# Fitting a helical minibinder to a mixed-charge site on a putative gamma-glutamylcyclotransferase

The target is a putative gamma-glutamylcyclotransferase from unclassified Euryarchaeota; the sequence shown may be one domain of it. Its binding site poses a mixed problem: basic and acidic side chains sit close together, with oily patches between them. A binder has to match charges and cover nonpolar surface at once. Structures and outcomes alike are computed: every change in binding described here is a prediction, not a measurement.

Target sequence: MVDDVFAYGEFTKEPVLRRLLGRVPKRIPAKLRGYRRFLDDLLGHYNLVHDDNGLVEGELLLDISDDDLLAMDRFETEKYRRRVVSVETAAGASEAWCYFGKA

Starting binder, 90 residues: STEEEMAEVRRDIARELRRIAVLLEEAARRGLLSRETYRKIAEMIREASRKLRSEGGYDDDDDEMVDILMEAKFVHGRLQRLKERSEAEQ

The target's basic residues here are Lys13, Arg19 and Lys79, and its acidic ones include Glu10, Glu14, Asp41, Glu76 and Glu78. Pro15, Val16, Leu42 and Phe75 supply nonpolar surface. The binder meets them with helices 1 and 3. On helix 1, Glu8 and Asp12 pair with target Lys13. On helix 3, Asp67 pairs with target Arg19, while Val66, Leu69 and Met70 cover nonpolar surface.

Each step below is compared with the baseline, the best design so far. Both partners have an Arg19, so each mention says whose it is.

## 1. Lys73→Arg with Gln80→Glu

There is reason to expect that Lys73→Arg with Gln80→Glu makes binding to the target stronger, and the pair becomes the baseline. Both residues are on helix 3. Lys73 packs on the target's His45 and Phe75 and forms a salt bridge with Glu76. Arg73 keeps all this and adds modelled hydrogen bonds to His45 and to the backbone of Phe75, perhaps because arginine has more hydrogen-bonding groups than lysine. Residue 80 has no steady target contact before or after.

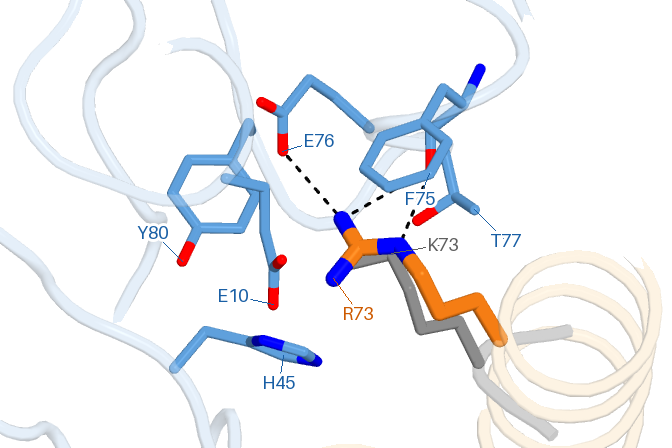
Close-up of Lys73→Arg, old side chain gray and new one orange, with target residues Glu10, His45, Phe75, Glu76, Thr77 and Tyr80 in blue. Throughout, dashed lines are the polar contacts of just the one model drawn; some don't hold up in repeat predictions, and the text doesn't count them.

## 2. Arg19→Tyr with Leu69→Trp

The Arg19→Tyr, Leu69→Trp variant is predicted to engage the target far less strongly than the baseline does, so the baseline stays. On helix 1, the binder's Arg19 hydrogen-bonds to the backbone of target Asp41 and packs on Gly44. On helix 3, Leu69 packs on target Phe75. The variant yields no reliable model of the complex, so its new contacts are unknown. Tryptophan is much bulkier than leucine and may not fit against Phe75.

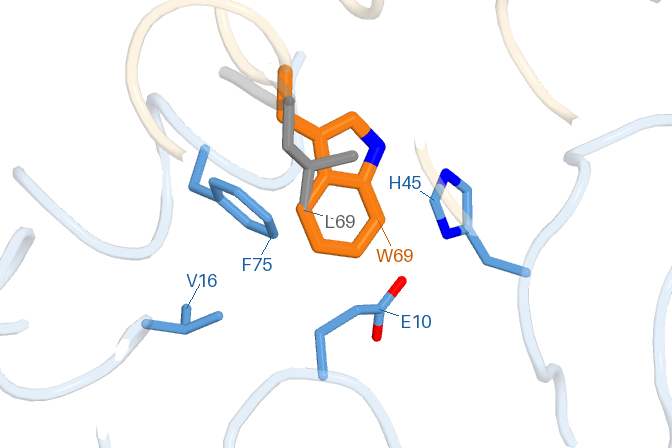
Close-up of Leu69→Trp with target residues Glu10, Val16, His45 and Phe75.

## 3. Glu5→Lys with Glu8→Leu

Note re Glu5→Lys with Glu8→Leu: the pair is predicted to weaken affinity for the target greatly, and the baseline is kept. Both glutamates are on helix 1 and pack on target Lys13. Glu8 also forms a salt bridge with it, and Glu5 hydrogen-bonds to the backbone of target Glu14. The variant's binding pose cannot be modelled with confidence. A likely factor is charge: the pair removes two acids beside Lys13 and adds a base.

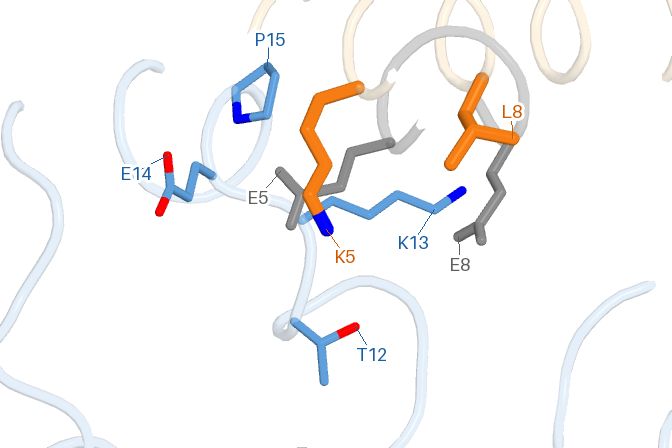
Close-up of Glu5→Lys and Glu8→Leu with target residues Thr12, Lys13, Glu14 and Pro15.

## 4. Glu5→Arg with Arg73→His

Relative to the baseline, Glu5→Arg with Arg73→His makes the binder a much poorer predicted binder of the target, and it is not carried forward. Glu5 touches target Lys13 and Pro15 from helix 1; Arg73 on helix 3 bonds to target His45, Phe75 and Glu76. No dependable pose shows what replaces these contacts. Arginine at position 5 would put like charges together near Lys13, which may contribute, but the pair does not separate the two effects.

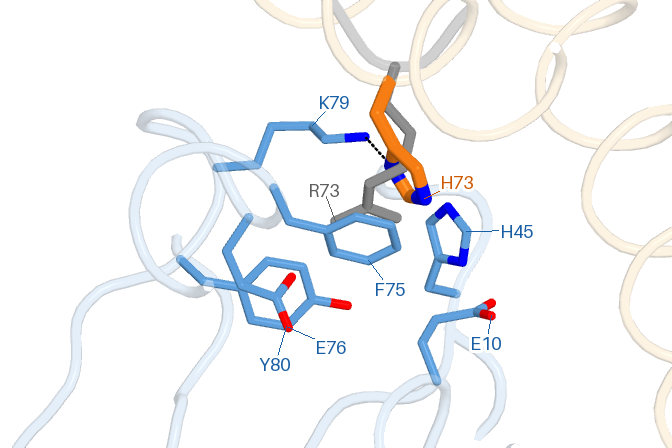
Close-up of Arg73→His with target residues Glu10, His45, Phe75, Glu76, Lys79 and Tyr80.

## 5. Asp12→Asn with Val66→Ile

Taken alone, the Asp12→Asn, Val66→Ile variant may well bind the target less tightly than the baseline, by prediction; the baseline stands. On helix 1, Asp12 has a salt bridge with target Lys13, packs on His45 and lies uncomfortably near the like-charged Glu10. Asn12 still packs on His45 and gains a hydrogen bond to Glu10, but the salt bridge goes. Losing that charge pair is a plausible cost. On helix 3, Ile66 packs on the same target residues as Val66: Pro15, Val16 and Arg19.

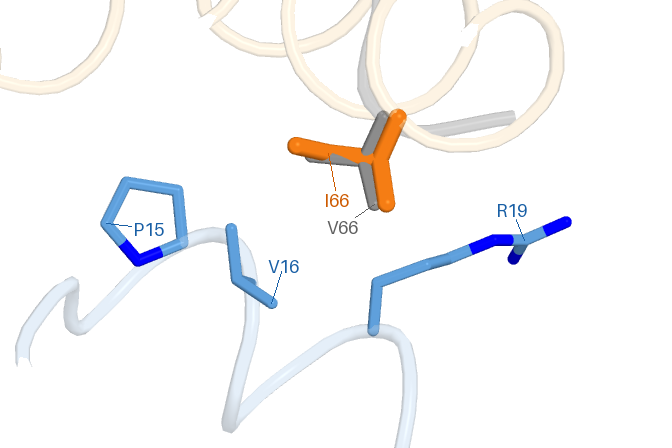
Close-up of Val66→Ile with target residues Pro15, Val16 and Arg19.

## 6. Arg19→His with Arg73→Phe

There is reason to expect that Arg19→His with Arg73→Phe makes binding to the target much weaker, so the baseline does not change. The binder's Arg19 reaches the backbone of target Asp41, and Arg73 packs on target His45 and Phe75 while pairing with Glu76. The variant gives no trustworthy pose. Phenylalanine is a rigid ring where the baseline has a long, flexible chain, and that shape may suit position 73 less well.

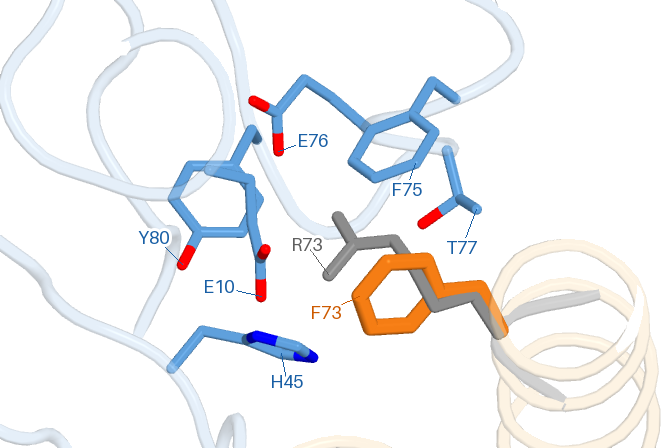
Close-up of Arg73→Phe, laid onto the earlier design's pose, with target residues Glu10, His45, Phe75, Glu76, Thr77 and Tyr80.

## 7. Glu16→Lys with Val66→Leu

The Glu16→Lys, Val66→Leu variant is predicted to engage the target far less strongly than the baseline does, and the baseline remains. Glu16, on helix 1, hydrogen-bonds to target His45 and packs on it. Val66 lies on helix 3 against target Pro15, Val16 and Arg19. What the new side chains touch is unclear, as the modelled complex is unreliable. Leucine is larger than valine and may crowd this patch; the reversed charge at position 16 could matter too.

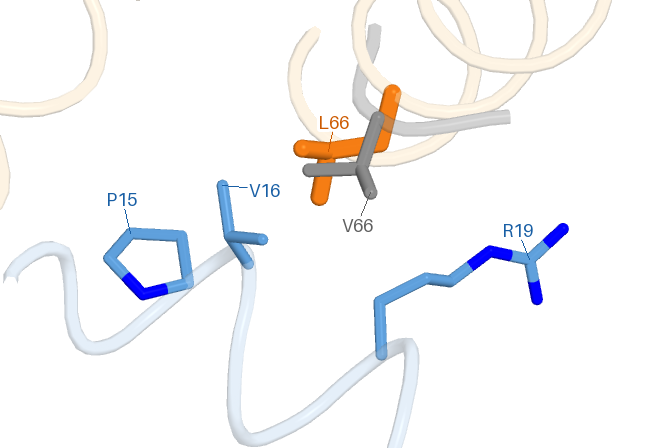
Close-up of Val66→Leu with target residues Pro15, Val16 and Arg19.

## 8. Arg19→Glu with Leu69→Arg

Note re Arg19→Glu with Leu69→Arg: the pair is predicted to weaken affinity for the target severely, and the baseline holds. It swaps the binder's Arg19, near target Asp41 and Gly44, for an acid, and Leu69, which packs on target Phe75, for a base. Again the model settles on no clear pose. A charged side chain is probably a poor replacement for an oily one against Phe75.

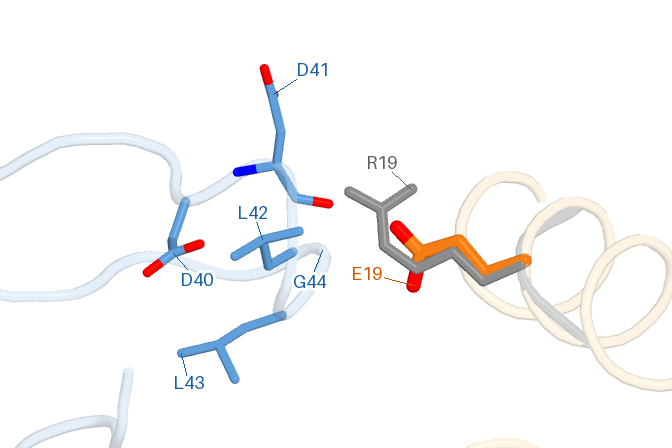
Close-up of Arg19→Glu, laid onto the earlier design's pose, with target residues Asp40, Asp41, Leu42, Leu43 and Gly44.

## 9. Gly77→Ala with Glu80→Leu

Relative to the baseline, Gly77→Ala with Glu80→Leu makes the binder a better predicted binder of the target, and the pair becomes the new baseline. Both positions are near the end of helix 3. Gly77 makes only a marginal contact with target Glu78, and Glu80 makes no steady one. Ala77 packs on target Thr77 and Lys79, and Leu80 on Leu42 and Lys79. Binder His76 also gains a hydrogen bond to the backbone of Leu42. The added nonpolar contact may help, though the pair does not show which substitution matters more.

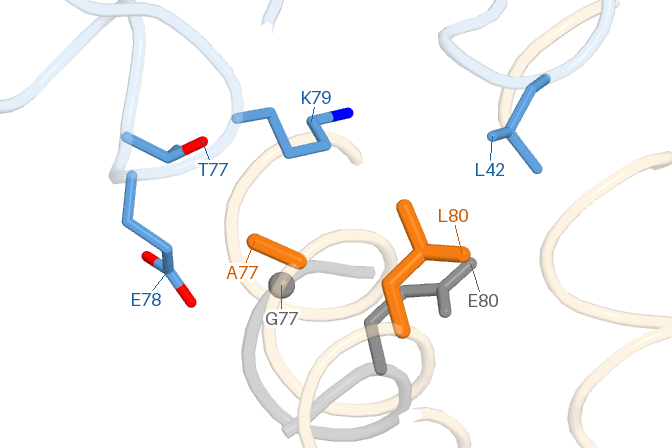
Close-up of Gly77→Ala and Glu80→Leu with target residues Leu42, Thr77, Glu78 and Lys79.

## 10. Thr2→Asp with Asp67→Trp

Taken alone, the Thr2→Asp, Asp67→Trp variant may well bind the target far less tightly than the baseline, by prediction, and is set aside. Thr2, at the start of helix 1, only grazes target Glu14 and Pro15; Asp2 has no steady contact. On helix 3, Asp67 forms a salt bridge with target Arg19, while Trp67 merely brushes it. Losing that charge pair is the likeliest cost. The binder's own Arg19 gains a salt bridge with target Asp41 and packs on Gly44, yet the prediction is still much worse.

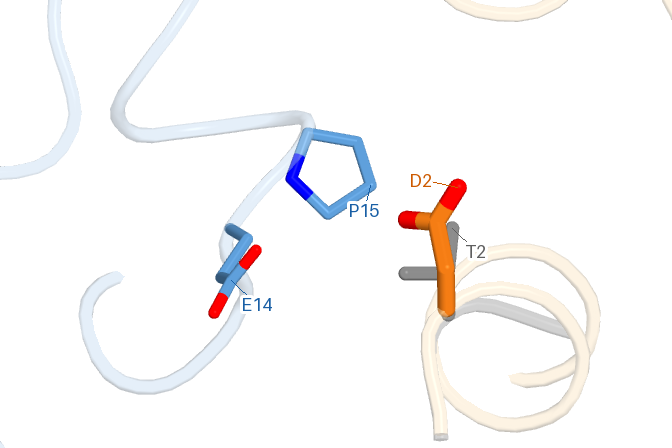
Close-up of Thr2→Asp with target residues Glu14 and Pro15.

## 11. Asp63→Trp with Val66→Asp

There is reason to expect that Asp63→Trp with Val66→Asp makes binding to the target much weaker; the baseline is retained. Both residues are on helix 3: Asp63 packs on target Arg19, and Val66 on Pro15, Val16 and Arg19. The variant's pose is too uncertain to read. Aspartate is charged where valine is oily, which probably suits Pro15 and Val16 badly.

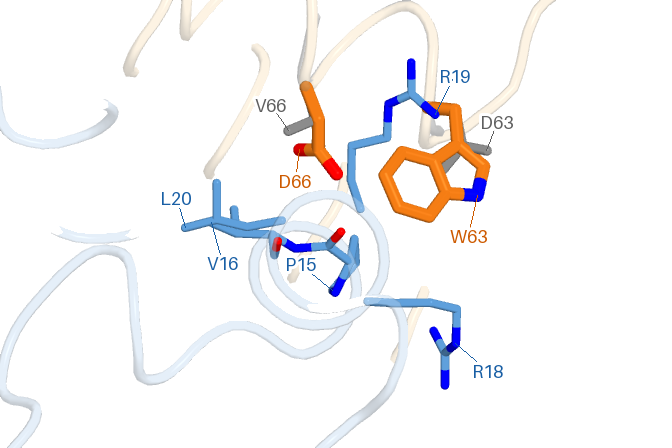
Close-up of Val66→Asp and Asp63→Trp, laid onto the earlier design's pose, with target residues Pro15, Val16, Arg18, Arg19 and Leu20.

## 12. Leu69→Val with Leu80→Phe

The Leu69→Val, Leu80→Phe variant is predicted to engage the target far less strongly than the baseline does, so nothing is carried forward. On helix 3, Val69 still packs on target Phe75, as Leu69 does. Phe80 keeps the contact with target Lys79 but loses the one with Leu42. Valine is smaller than leucine and may cover Phe75 less fully, but these modest contact changes do not explain so large a drop.

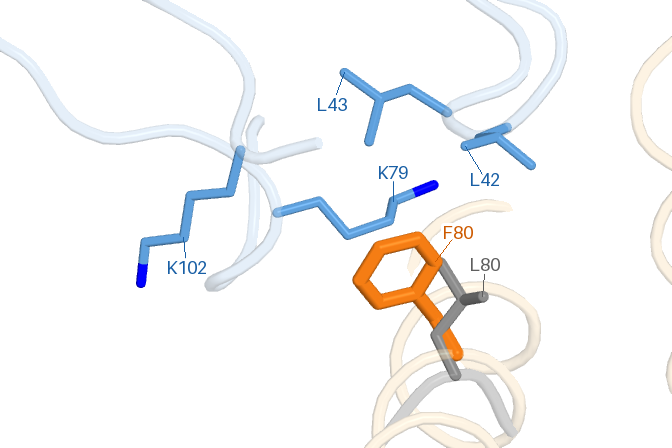
Close-up of Leu80→Phe with target residues Leu42, Leu43, Lys79 and Lys102.

## 13. Glu5→Asp with Arg19→Gln

Note re Glu5→Asp with Arg19→Gln: the pair is predicted to leave affinity for the target about as it is, and the baseline is kept. Both positions are on helix 1. Asp5 retains every contact of Glu5: packing on target Lys13 and Pro15, and the hydrogen bond to the backbone of Glu14. Keeping the negative charge probably helps. In this baseline the binder's Arg19 makes only slight contact with target Asp41 and Leu42, so Gln19 has little to lose.

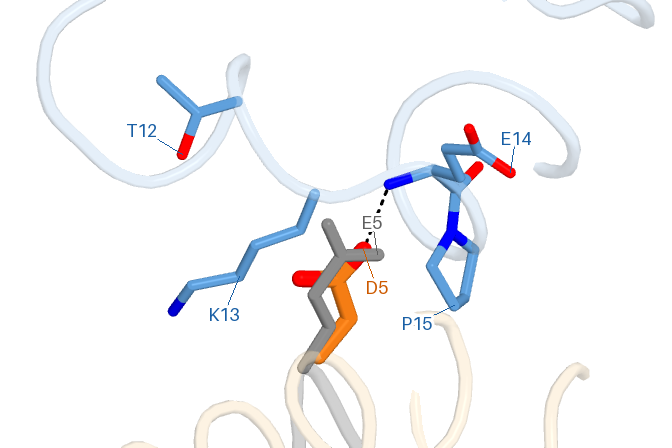
Close-up of Glu5→Asp with target residues Thr12, Lys13, Glu14 and Pro15.

## 14. Met6→Ile with Ala77→Asn

Relative to the baseline, Met6→Ile with Ala77→Asn makes the binder a poorer predicted binder of the target, and the baseline stays. On helix 1, Ile6 packs on target Pro15 just as Met6 does. On helix 3, Asn77 keeps Ala77's packing on target Thr77 and Lys79 and adds a hydrogen bond to Glu78. The binder's Arg19 even gains a salt bridge with target Asp41. The contacts do not explain this result.

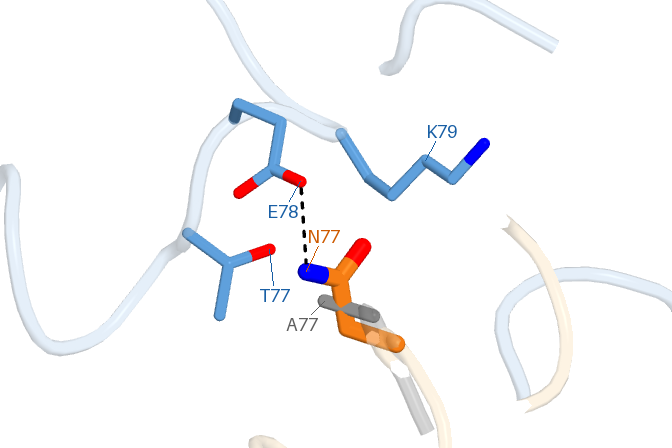
Close-up of Ala77→Asn with target residues Thr77, Glu78 and Lys79.

## 15. Arg73→Met with Leu80→Ser

Taken alone, the Arg73→Met, Leu80→Ser variant may well bind the target about as tightly as the baseline, by prediction; it does not replace it. Both positions are on helix 3. Met73 loses Arg73's hydrogen bonds and its salt bridge with target Glu76, but still packs on His45 and Phe75. Ser80 gives up Leu80's contacts with target Leu42 and Lys79, while binder His76 now packs on Lys79. Methionine's long, nonpolar chain may preserve enough of the packing.

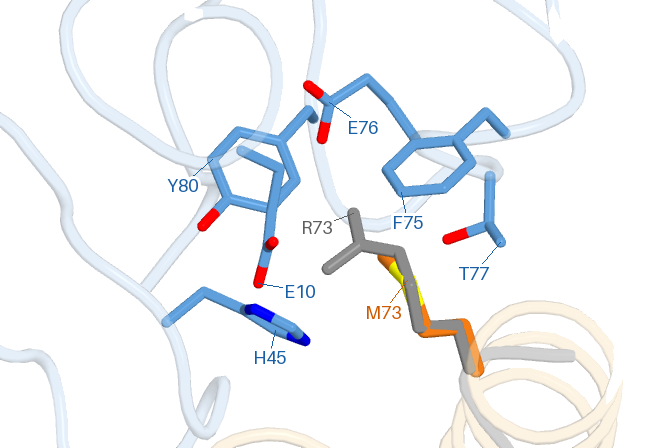
Close-up of Arg73→Met with target residues Glu10, His45, Phe75, Glu76, Thr77 and Tyr80.

## 16. Val9→Ala with Leu80→Ile

There is reason to expect that Val9→Ala with Leu80→Ile makes binding to the target much weaker, and the baseline is unchanged. Val9, on helix 1, lightly touches target Lys13 and Val16; Ala9 reaches only Lys13. On helix 3, Ile80 has a looser hold on target Leu42 and Lys79 than Leu80. Elsewhere on helix 1, Glu5 loses its contacts with Lys13 and the Glu14 backbone, and Asp12 its packing on His45. The smaller alanine may leave helix 1 less well seated.

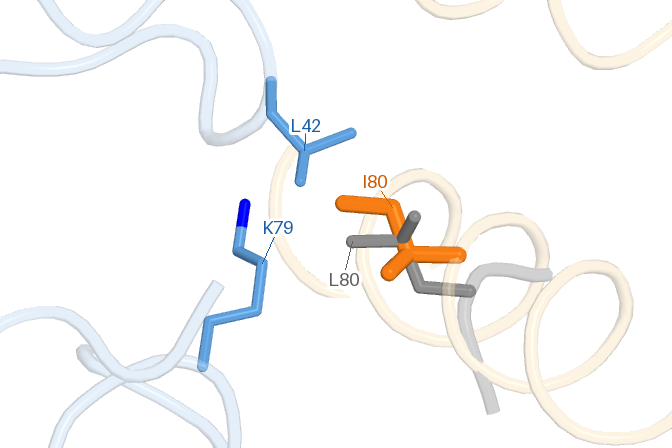
Close-up of Leu80→Ile with target residues Leu42 and Lys79.

## 17. Asp12→Asn with Met70→Asn

The Asp12→Asn, Met70→Asn variant is predicted to engage the target far less strongly than the baseline does, and it is dropped. Asp12 pairs with target Lys13 from helix 1, and Met70 packs on target Phe75 from helix 3. No convincing pose emerges for the variant. Asparagine is polar and shorter than methionine, so it is probably a weak partner for Phe75.

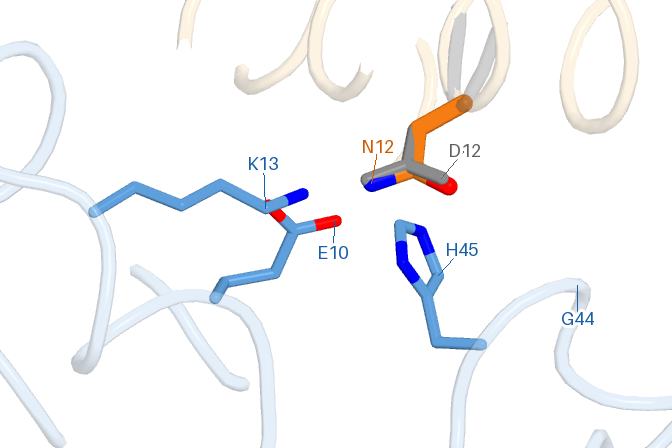
Close-up of Asp12→Asn, laid onto the earlier design's pose, with target residues Glu10, Lys13, Gly44 and His45.

## The best design

The best design is the baseline set at step 9. It differs from the start by Lys73→Arg, Gly77→Ala and Gln80→Leu, and is predicted to bind far better than the start.

Final binder: STEEEMAEVRRDIARELRRIAVLLEEAARRGLLSRETYRKIAEMIREASRKLRSEGGYDDDDDEMVDILMEARFVHARLLRLKERSEAEQ

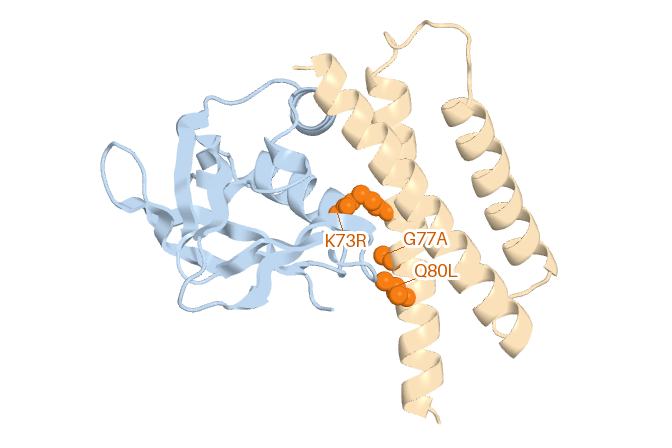
The whole final complex, target pale blue and binder pale orange, with the side chains that differ from the start as orange spheres.

## What this target wants from a binder

The predictions favor acids on helix 1 facing target Lys13 and His45: Glu5, Glu8, Asp12 and Glu16. Aspartate also appears acceptable at position 5, whereas basic replacements there occur only in pairs that fare far worse. On helix 3, Asp67 is best kept acidic to pair with target Arg19.

The nonpolar core of helix 3 looks least forgiving. Val66 faces target Pro15 and Val16, and Leu69 and Met70 face Phe75. Every substitution tried at these three positions belongs to a losing pair, including conservative ones, so both size and oiliness seem to matter.

Position 73 favors a long, flexible side chain. Arginine is in the best design and methionine roughly holds level, while histidine and phenylalanine appear only in pairs that do much worse. Small, nonpolar alanine suits position 77. Leucine is the choice at position 80, although serine is tolerated alongside Met73. The binder's Arg19 seems replaceable by glutamine, but not evidently by tyrosine, histidine or glutamate.

What to avoid is a base near Lys13, a charge in the nonpolar core, or extra bulk there. Gaining a contact is no guarantee either: steps 10 and 14 both add a salt bridge to target Asp41 and are still predicted to be worse. Because substitutions came in pairs, these position-by-position lessons remain inferences.